Side-chain swaps in a minibinder against the outer-membrane lipoprotein carrier protein

The target is the outer-membrane lipoprotein carrier protein from Pseudomonadota.

Target sequence: MSSARRRALGFSFQALLLCAAGWHGAAQADGVSALRDFVQNVQSGRATFNQTVTSPDGAKKKTSTGSFEFLRPNRFRFDYTKPYEQQIVADGVKVWLHDVDLNQVTVRPFDQALGSTPAALLAGASIERDFTLANLPEEAGLQWVQALPKAREGSIRSLRVAFRGKDLAAFEITDAFGQRSRLDFNRFEGNAAVPAARFKFVAPAGADVLQQ

Starting binder: MTVEEKLKKLLERVDPEELYEKYKKIKKKSKNAKEAFDELYEEFFRDYPFDEDPYEIFYYILGWIILRI

Co-folded model of the target and the binder:
């Protein structure tokens, strides 16, 4: 009796393990997995970017260039250089938007900016808390993932993120108005040594500061 | 209509870059951003008045303009 039970249990256990191993071997590398790995394993980064903003009807396109830096948790910086000089700085508590030509700063709490500052999602540790992730078809060697806000209200309708392997390659925002903003990152450096001072913002002398 | 829906209708008529350049010219003559926004609001938002206090929506409108240029 006891030897027959042992043989039966051993056989069934091995078959289950082999089936599970087969599934893991067939798992696809995908955008969701790339994004989760990025959030978990990349604590800082920097890149330059080209940005294209497309109007809701597709009739107008504007381009800009700049640099992007982040440092987990909740710190990021965009420096737009052409055609307009602008800075978006998250210091972990607030998000500062500085328009250089206007000498004007707008500021809001970071937690209230999550719905209107898509980059906070890449720099945060909780993207899946606030967004539903889904794989999109692979495109030109890029693994795309769609992120849809769980909340119905907010400034973001949808977000798409692209990876080439483990590297952040592109970031596309469709806002509540249907405007699409796409950033194509150049020479992304994951886990780059980015000084924390880069994420501290001080308003210039004489700037209008608009507190929300 | 929500603030977002009113802004959508305005976008069908007005280029954000045009609003930005107008705001920038007004701001050069204004004491502060609030005064400049009040003048912009009178010129471009009169036909689409918001129910909300202009100060409460000011950050949203101006942020929208800046982020689109």
């Amino acid at each position: 009796m006891s030897s027959a039970r042992r043989r039966a249990l051993g056989f069934s256990f091995q078959a289950l393990l082999l089936c599970a191993a087969g599934w893991h071997g067939a798992a696809q590398a995908d955008g969701v997995s790339a994004l989760r790995d990025f959030v978990q394993n990349v604590q800082s980064g920097r890149a330059t970017f080209n940005q294209t903003v497309t109007s809701p009807d597709g009739a107008k396109k504007k381009t800009s260039t700049g640099s992007f830096e982040f440092l987990r948790p909740n710190r990021f910086r965009f420096d737009y250089t052409k055609p307009y000089e602008q800075q978006i700085v998250a210091d972990g508590v607030k998000v500062w938007l500085h328009d250089v030509d206007l000498n004007q700063v707008t500021v809001r709490p970071f937690d209230q900016a999550l719905g209107s500052t898509p980059a906070a999602l890449l720099a945060g540790a909780s993207i899946e808390r606030d967004f539903t992730l889904a794989n999109l078809p692979e495109e030109a060697g890029l693994q795309w993932v769609q992120a849809l806000p769980k909340a119905r209200e907010g400034s973001i309708r949808s977000l798409r993120v692209a990876f080439r392997g483990k590297d952040l390659a592109a970031f596309e925002i469709t806002d509540a108005f249907g405007q699409r903003s796409r950033l194509d990152f150049n020479r992304f450096e994951g886990n780059a040594a980015v000084p924390a001072a880069r994420f501290k913002f001080v308003a210039p002398a004489g700037a209008d500061v608009l507190q929300q | 209509m929500t603030v977002e829906e009113k802004l959508k209708k305005l976008l069908e008529r007005v280029d954000p870059e045009e609003l930005y350049e107008k705001y920038k010219k007004i701001k050069k003559k204004s004491k502060n951003a609030k005064e400049a926004f009040d003048e912009l609001y009178e010129e471009f938002f009169r036909d689409y008045p918001f129910d909300e206090d202009p100060y409460e929506i000011f950050y949203y409108i101006l942020g929208w303009i800046i982020l689109r240029i």

Every structure and binding outcome here is a computational estimate, and none has been measured in the lab.

Round 1 puts lysine in place of Leu11, in the binder's first helix, and predicted affinity is lower. The leucine rests against the target's Phe177. Lysine keeps that contact and adds a hydrogen bond to its backbone, but the binder's Glu17 and Tyr20 lose interactions with target Tyr84, which may outweigh the gain. The starting design remains the baseline, the best design so far and the one each new swap is made on.

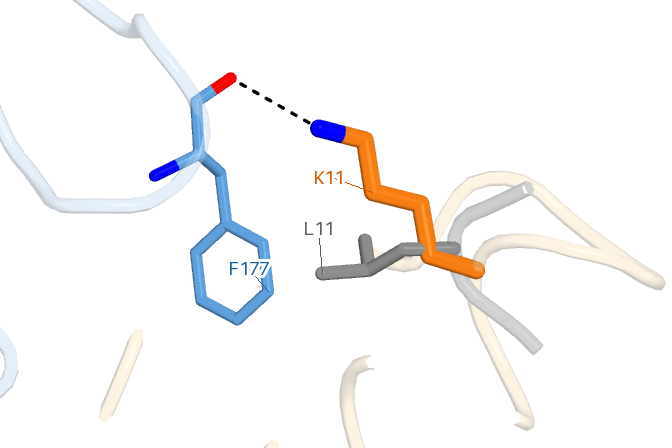
Lysine in place of Leu11 near target Phe177, with the old binder overlaid on the new pose, the old side chain gray, the new one orange and target residues blue. Here and below, any dashes link polar atoms that lie close in one sampled model; the discussion ignores those that don't recur across predictions.

Round 2 tries phenylalanine in place of Ile66, in the fourth helix, and ranks lower. Isoleucine lies against the target's Leu97, while the ring finds no lasting partner. The binder shifts and its Leu67 takes over that contact, suggesting that the spot suits an aliphatic side chain better than a bulky ring.

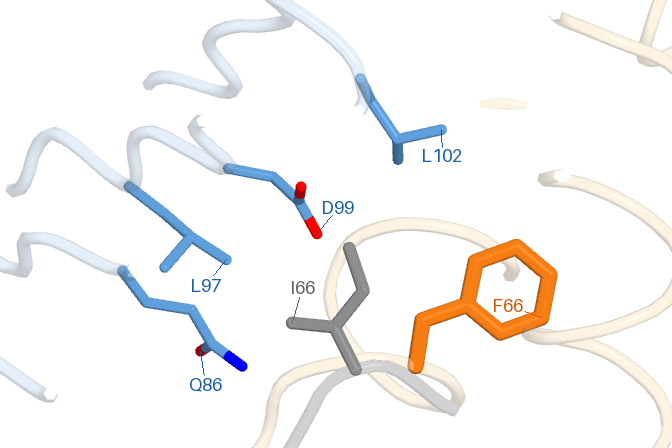
Phenylalanine in place of Ile66, with target Gln86, Leu97, Asp99 and Leu102.

With valine in place of Ala33, in the third helix, round 3 also lowers predicted affinity. Both residues touch the target's Asp208 and Leu210, but alanine's backbone hydrogen bond to Asp208 disappears. The branched side chain may hold the helix slightly too far away.

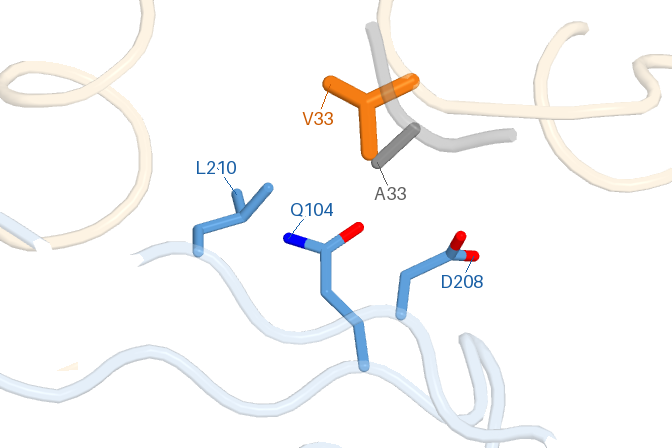
Valine in place of Ala33, with target Gln104, Asp208 and Leu210.

Round 4 changes the fourth helix with lysine in place of Ile65, phenylalanine in place of Leu67 and asparagine in place of Arg68. It ranks lower. Position 65, previously without a steady contact, now puts a positive charge near the target's Lys62, and position 67 only grazes the target before and after. Asparagine gives up arginine's salt bridge to target Asp175 and its contacts with Phe177 and Gln179. Charge repulsion and the lost bridge are both plausible costs, but the swaps cannot be separated.

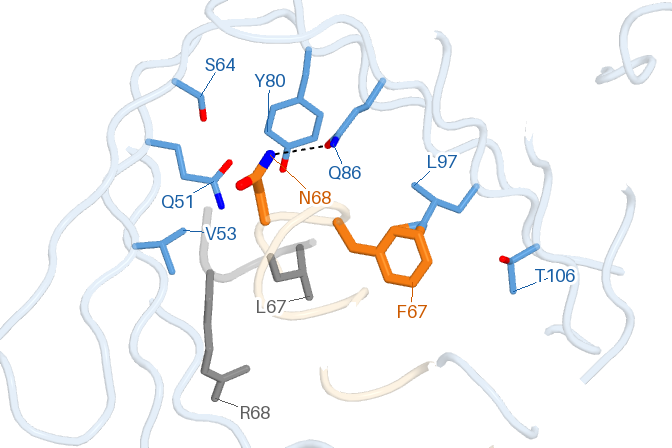
Asparagine in place of Arg68 and phenylalanine in place of Leu67, with the old binder overlaid on the new pose and target residues including Gln51, Val53 and Tyr80.

Round 5 combines valine in place of Asp15, lysine in place of Tyr20 and tyrosine in place of Ile69, and predicted affinity is far lower. In the baseline, Asp15 pairs with the target's Lys60 and Lys62, Tyr20 sits against Tyr84 and Leu102 while hydrogen bonding to Asp99, and the terminal Ile69 touches Tyr84. The variant cannot be placed reliably, so its contacts are unknown, though changing so many anchors together is a likely cause.

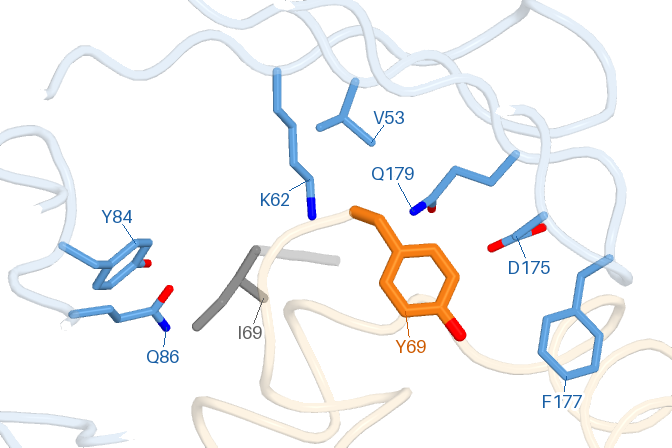
Tyrosine in place of Ile69, overlaid on the earlier design's pose, with target residues including Lys62, Tyr84 and Gln86.

Round 6 brings together lysine in place of Leu11, aspartate in place of Tyr60 and asparagine in place of Arg68. Predicted affinity is higher. The binder shifts, and Lys11 hydrogen bonds to the target's Gln179 where leucine touched Phe177. Asn68 loses the Asp175 salt bridge, and position 60, in the fourth helix, has no steady contact either way. Meanwhile the binder's Ile66 gains target Leu102 and its Leu67 gains Leu97, so better hydrophobic seating may explain the result. Lys11 and Asn68 have each appeared in a lower-ranking design, and Asp60 is not tested alone, so the credit belongs to the combination. All three carry forward as the new baseline.

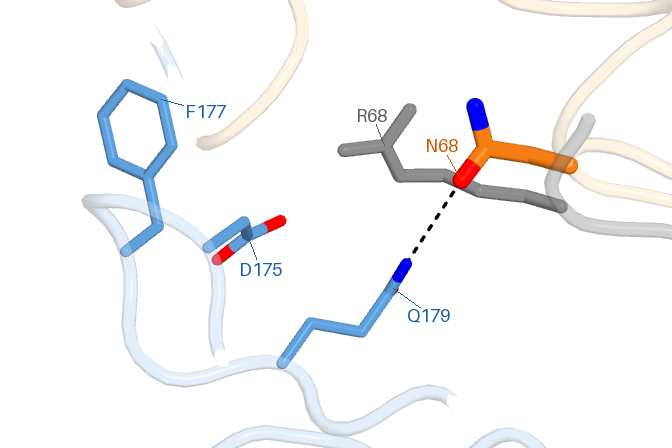
Asparagine in place of Arg68, with target Asp175, Phe177 and Gln179.

In round 7, arginine in place of Glu4, histidine in place of Asn32 and glycine in place of Ala33 rank far lower. Position 4, in the first helix, loses the target's Phe177, while loop position 32 only brushes Asp208 in either form. Glycine makes a backbone hydrogen bond to Asp208 but lacks the methyl group that nestled against Asp208 and Leu210. Lost packing and a more flexible helix could both contribute.

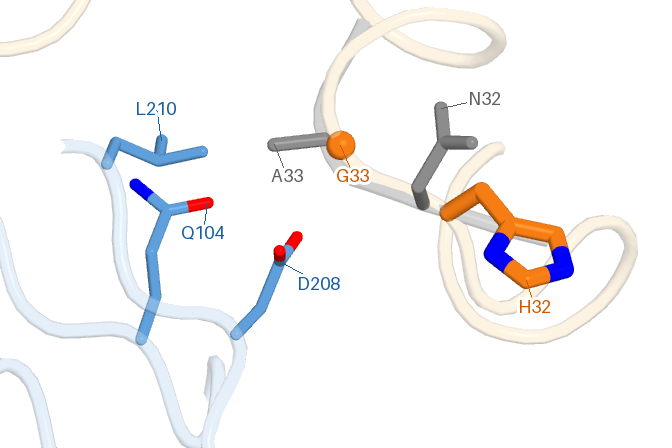
Glycine in place of Ala33 and histidine in place of Asn32, with target Gln104, Asp208 and Leu210.

Round 8 uses tyrosine in place of Lys24 and arginine in place of Lys27, both in the second helix, plus phenylalanine in place of Tyr59 in the fourth. Predicted affinity falls a long way. Tyr24 replaces a salt bridge to the target's Asp101 with a hydrogen bond. Arg27 keeps the bridge to Asp208 but trades a hydrogen bond to the Leu102 backbone for one to Gln104. Phe59 still touches target Leu210 but loses Gln211 and Gln212, including a hydrogen bond to the Gln211 backbone. The binder shifts, and no single swap can be blamed.

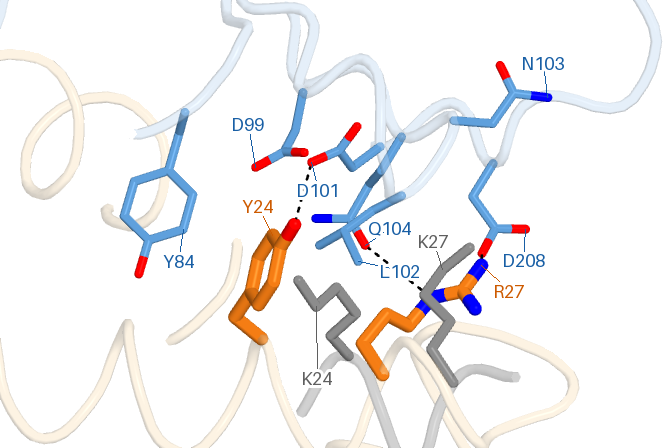
Arginine in place of Lys27 and tyrosine in place of Lys24, with target residues including Asp101, Leu102, Gln104 and Asp208.

Round 9, with tyrosine in place of Lys8, histidine in place of Tyr23 and glutamate in place of Lys24, ranks far lower and binds in a different modelled pose. Position 8 keeps only a faint contact with the target's Phe177. His23 loses tyrosine's hydrogen bond to Gln104 and most of its contact with Leu102. Glu24 gives up the Asp101 salt bridge and sits near Asp99, where like charges probably repel.

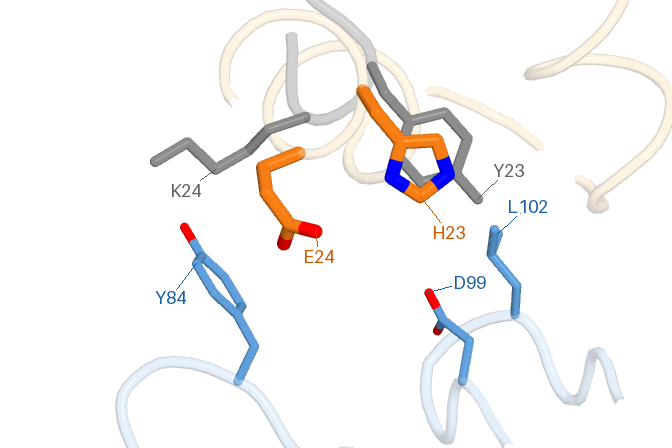
Glutamate in place of Lys24 and histidine in place of Tyr23, with the old binder overlaid on the new pose and target Tyr84, Asp99 and Leu102.

Phenylalanine in place of Leu67 is the only swap in round 10, and predicted affinity is lower. Both side chains lie against the target's Leu97, so the contacts do not explain the drop.

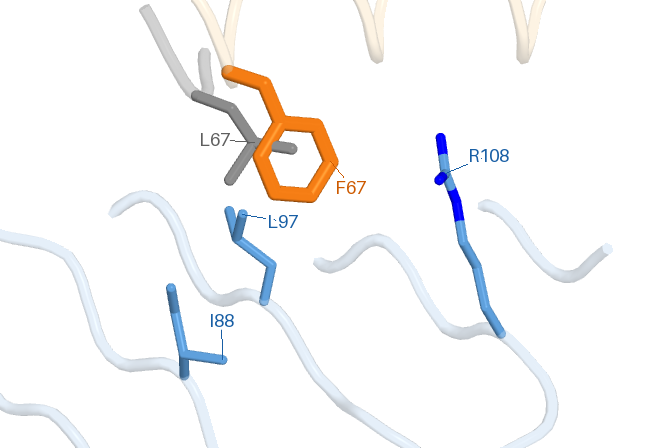
Phenylalanine in place of Leu67, with target Ile88, Leu97 and Arg108.

Round 11 has arginine in place of Lys27, phenylalanine in place of Tyr59 and leucine in place of Ile69, and it ranks far below the baseline. Arginine again keeps the salt bridge to target Asp208 while losing the hydrogen bond to the Leu102 backbone. Phe59 loses Gln211, and Leu69 leaves Tyr84 and Gln86 for a backbone hydrogen bond to Gln51 as the binder shifts. Sharing Arg27 and Phe59 with round 8 casts suspicion on that pair without isolating either.

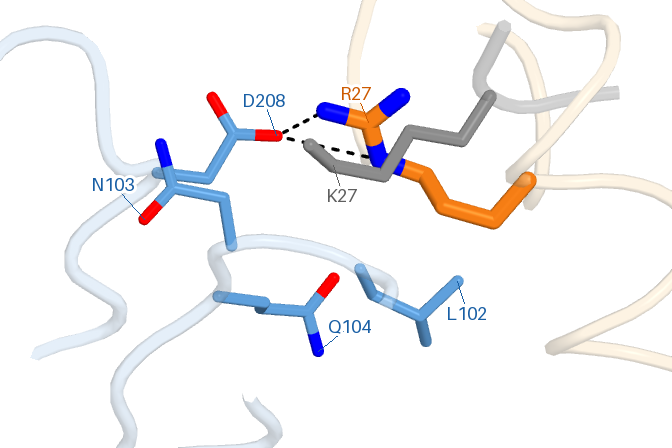
Arginine in place of Lys27, with target Leu102, Asn103, Gln104 and Asp208.

Round 12 tests leucine in place of Ile69 alone, and it ranks lower. Isoleucine touches the target's Tyr84 and Gln86, whereas leucine reaches only Tyr84. The binder's Ile66 also loses target Leu102, and a new salt bridge from its Asp60 to target Arg108 evidently does not compensate. With size and hydrophobicity matched, the position of the branch seems to matter.

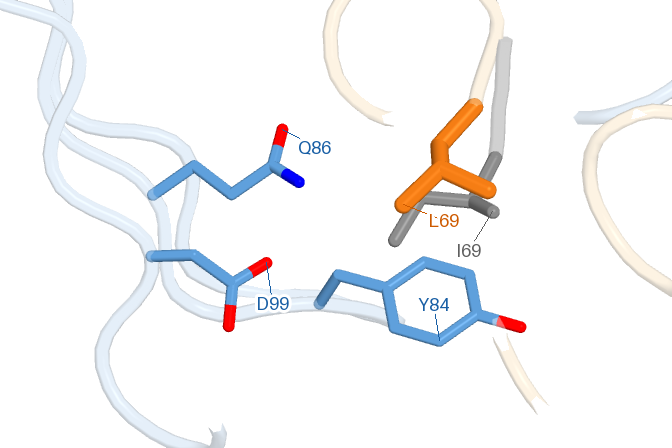
Leucine in place of Ile69, with target Tyr84, Gln86 and Asp99.

Round 13 puts arginine in place of Lys24, and predicted affinity goes down. Locally arginine looks attractive, keeping the target's Asp101 and Leu102 while adding Tyr84 and a salt bridge to Asp99. But the binder shifts, and its Lys11, Asp15 and Glu17 lose their links to target Gln179, Lys62 and Tyr84, respectively. Accommodating the larger group may cost more elsewhere than it earns here.

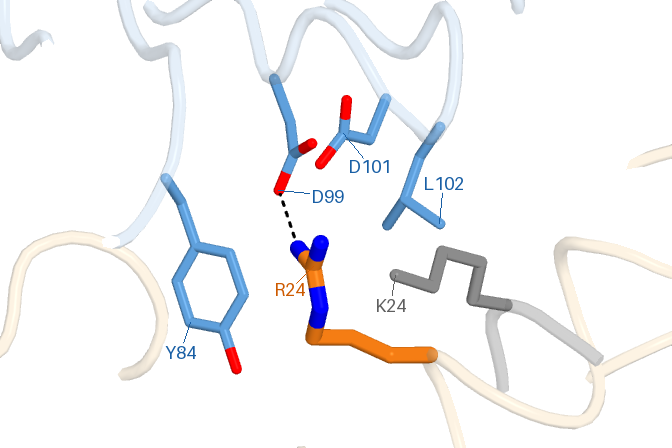
Arginine in place of Lys24, with target Tyr84, Asp99, Asp101 and Leu102.

Glutamine in place of Tyr23, proline in place of Lys24 and leucine in place of Ile66 make up round 14, which ranks far lower. All three original residues touch the target's Leu102, and the variant yields no trustworthy binding arrangement. Proline is a natural suspect, since it tends to break helices and cannot pair with target Asp101, but the other swaps may contribute.

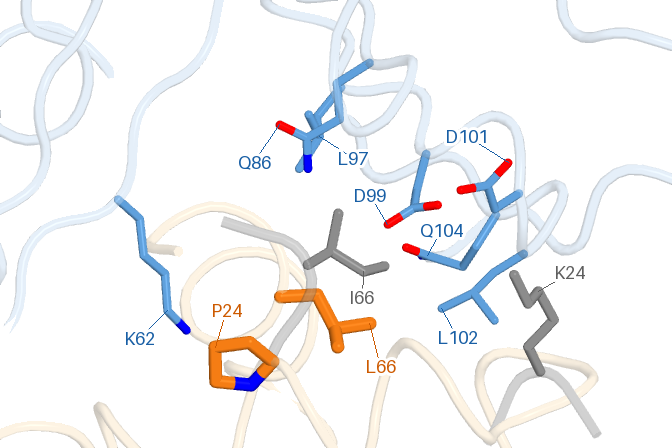
Leucine in place of Ile66 and proline in place of Lys24, with target residues including Leu97, Asp101 and Leu102.

Round 15 tries leucine in place of Gly63, in the fourth helix, and predicted affinity is higher. Glycine has no steady contact, while leucine reaches the target's Arg108, whose long side chain offers some nonpolar surface. Leucine probably fills empty space and may also steady the helix. Although the binder's Glu4 loses target Phe177, this design becomes the baseline.

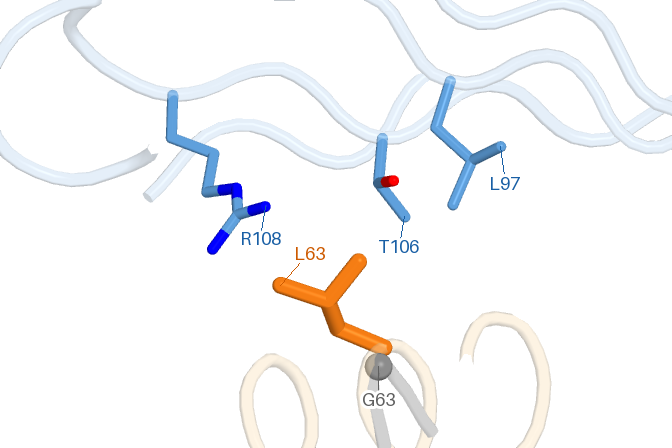
Leucine in place of Gly63, with target Leu97, Thr106 and Arg108.

With lysine in place of Trp64, the next residue along, round 16 ranks far lower. The tryptophan has no steady target contact in this baseline, and lysine only skims the target's Asp175. Yet the binder shifts, and its Asp15, Glu17 and Phe58 lose target Lys62, Tyr84 and Leu210, respectively. Tryptophan may support the binder's own shape, though the contacts cannot show that.

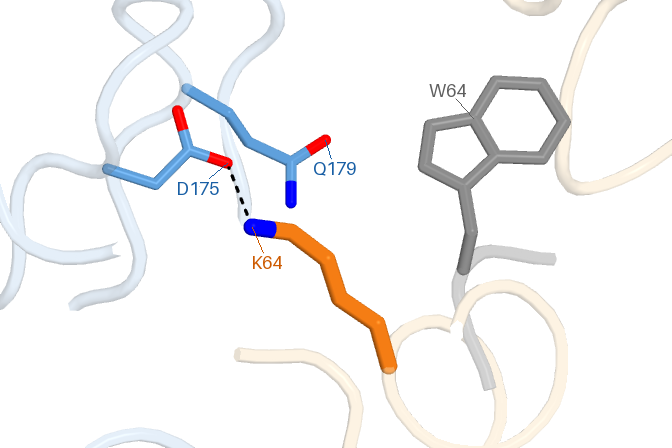
Lysine in place of Trp64, with the old binder overlaid on the new pose and target Asp175 and Gln179.

Round 17 combines glutamine in place of Glu21, in the second helix, with phenylalanine in place of Tyr59 and leucine in place of Ile69. Predicted affinity is lower. Gln21 loses the hydrogen bond to the target's Tyr84, and Leu69 again loses Gln86. Phe59 moves from Leu210 and Gln211 toward Leu97 and Arg108, with no hydroxyl to bond to the Val107 backbone. The binder's Leu63 also leaves Arg108 for Leu97. Since Leu69 was unfavorable alone, the cost of the other swaps is uncertain.

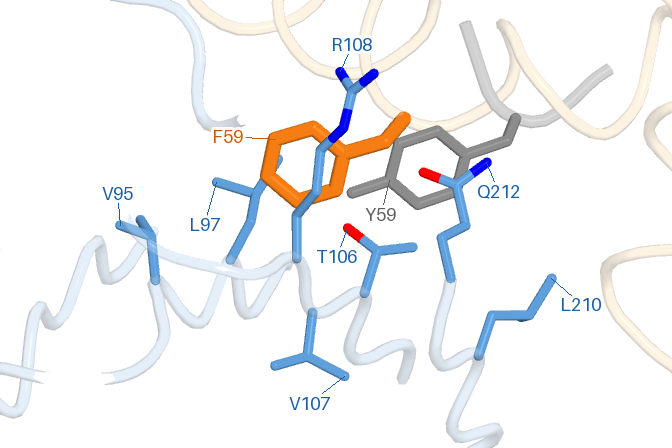
Phenylalanine in place of Tyr59, with target residues including Leu97, Thr106, Val107, Arg108 and Leu210.

Round 18 introduces glutamate in place of Lys27, arginine in place of Asn32 and glutamate in place of Ala33, and ranks far lower. Lys27's salt bridge and Ala33's backbone hydrogen bond to the target's Asp208 give way to negative charges close to that same aspartate, while Arg32 finds no steady partner. Repulsion is the likely reason, and the binder shifts.

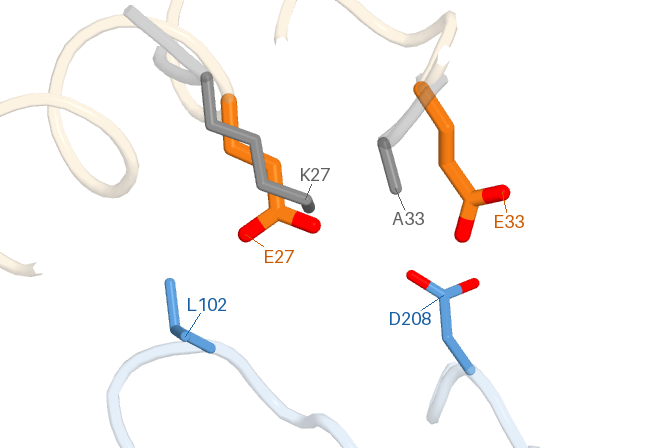
Glutamates in place of Ala33 and Lys27, with the old binder overlaid on the new pose and target Leu102 and Asp208.

The best design overall comes from round 15. It carries Lys11, Asp60, Leu63 and Asn68, has a confidently modelled interface and ranks higher than the start.

Final binder: MTVEEKLKKLKERVDPEELYEKYKKIKKKSKNAKEAFDELYEEFFRDYPFDEDPYEIFYDILLWIILNI

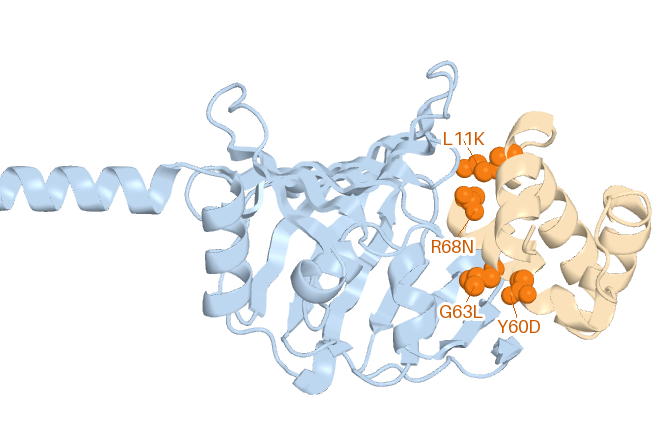
The final complex, with the target pale blue, the binder pale orange and side chains that differ from the start as orange spheres.

The predictions favor a second helix that surrounds the target's Leu102 with side chains able to both pack and make polar bonds. That means binder Tyr20 and Tyr23 facing target Asp99 and Gln104, and Lys24 and Lys27 facing Asp101 and Asp208. Nearby, binder Glu17 and Glu21 hydrogen bond to target Tyr84, Asp15 pairs with Lys62, and a small Ala33 fits against Asp208 and Leu210. The first helix adds contacts from Glu5 and Lys8 to target Phe177, and from Lys11 to Gln179.

Along the fourth helix and terminus, the predictions favor aliphatic side chains: Leu63 against target Arg108, Ile66 and Leu67 against Leu97, and Ile69 against Tyr84 and Gln86. Binder Phe58 and Tyr59 cover target Leu210, with the tyrosine also bonding to the target's backbone, and Trp64 is worth keeping despite its lack of steady contact.

The predictions argue against phenylalanine at binder positions 66 and 67, valine at 33, arginine at 24 and leucine at 69. On the less direct evidence of combined swaps, they also discourage negative charge facing the target's aspartates and proline in the second helix. Extra local contacts can come at the expense of distant ones, so a swap is best judged by how the whole binder sits afterward.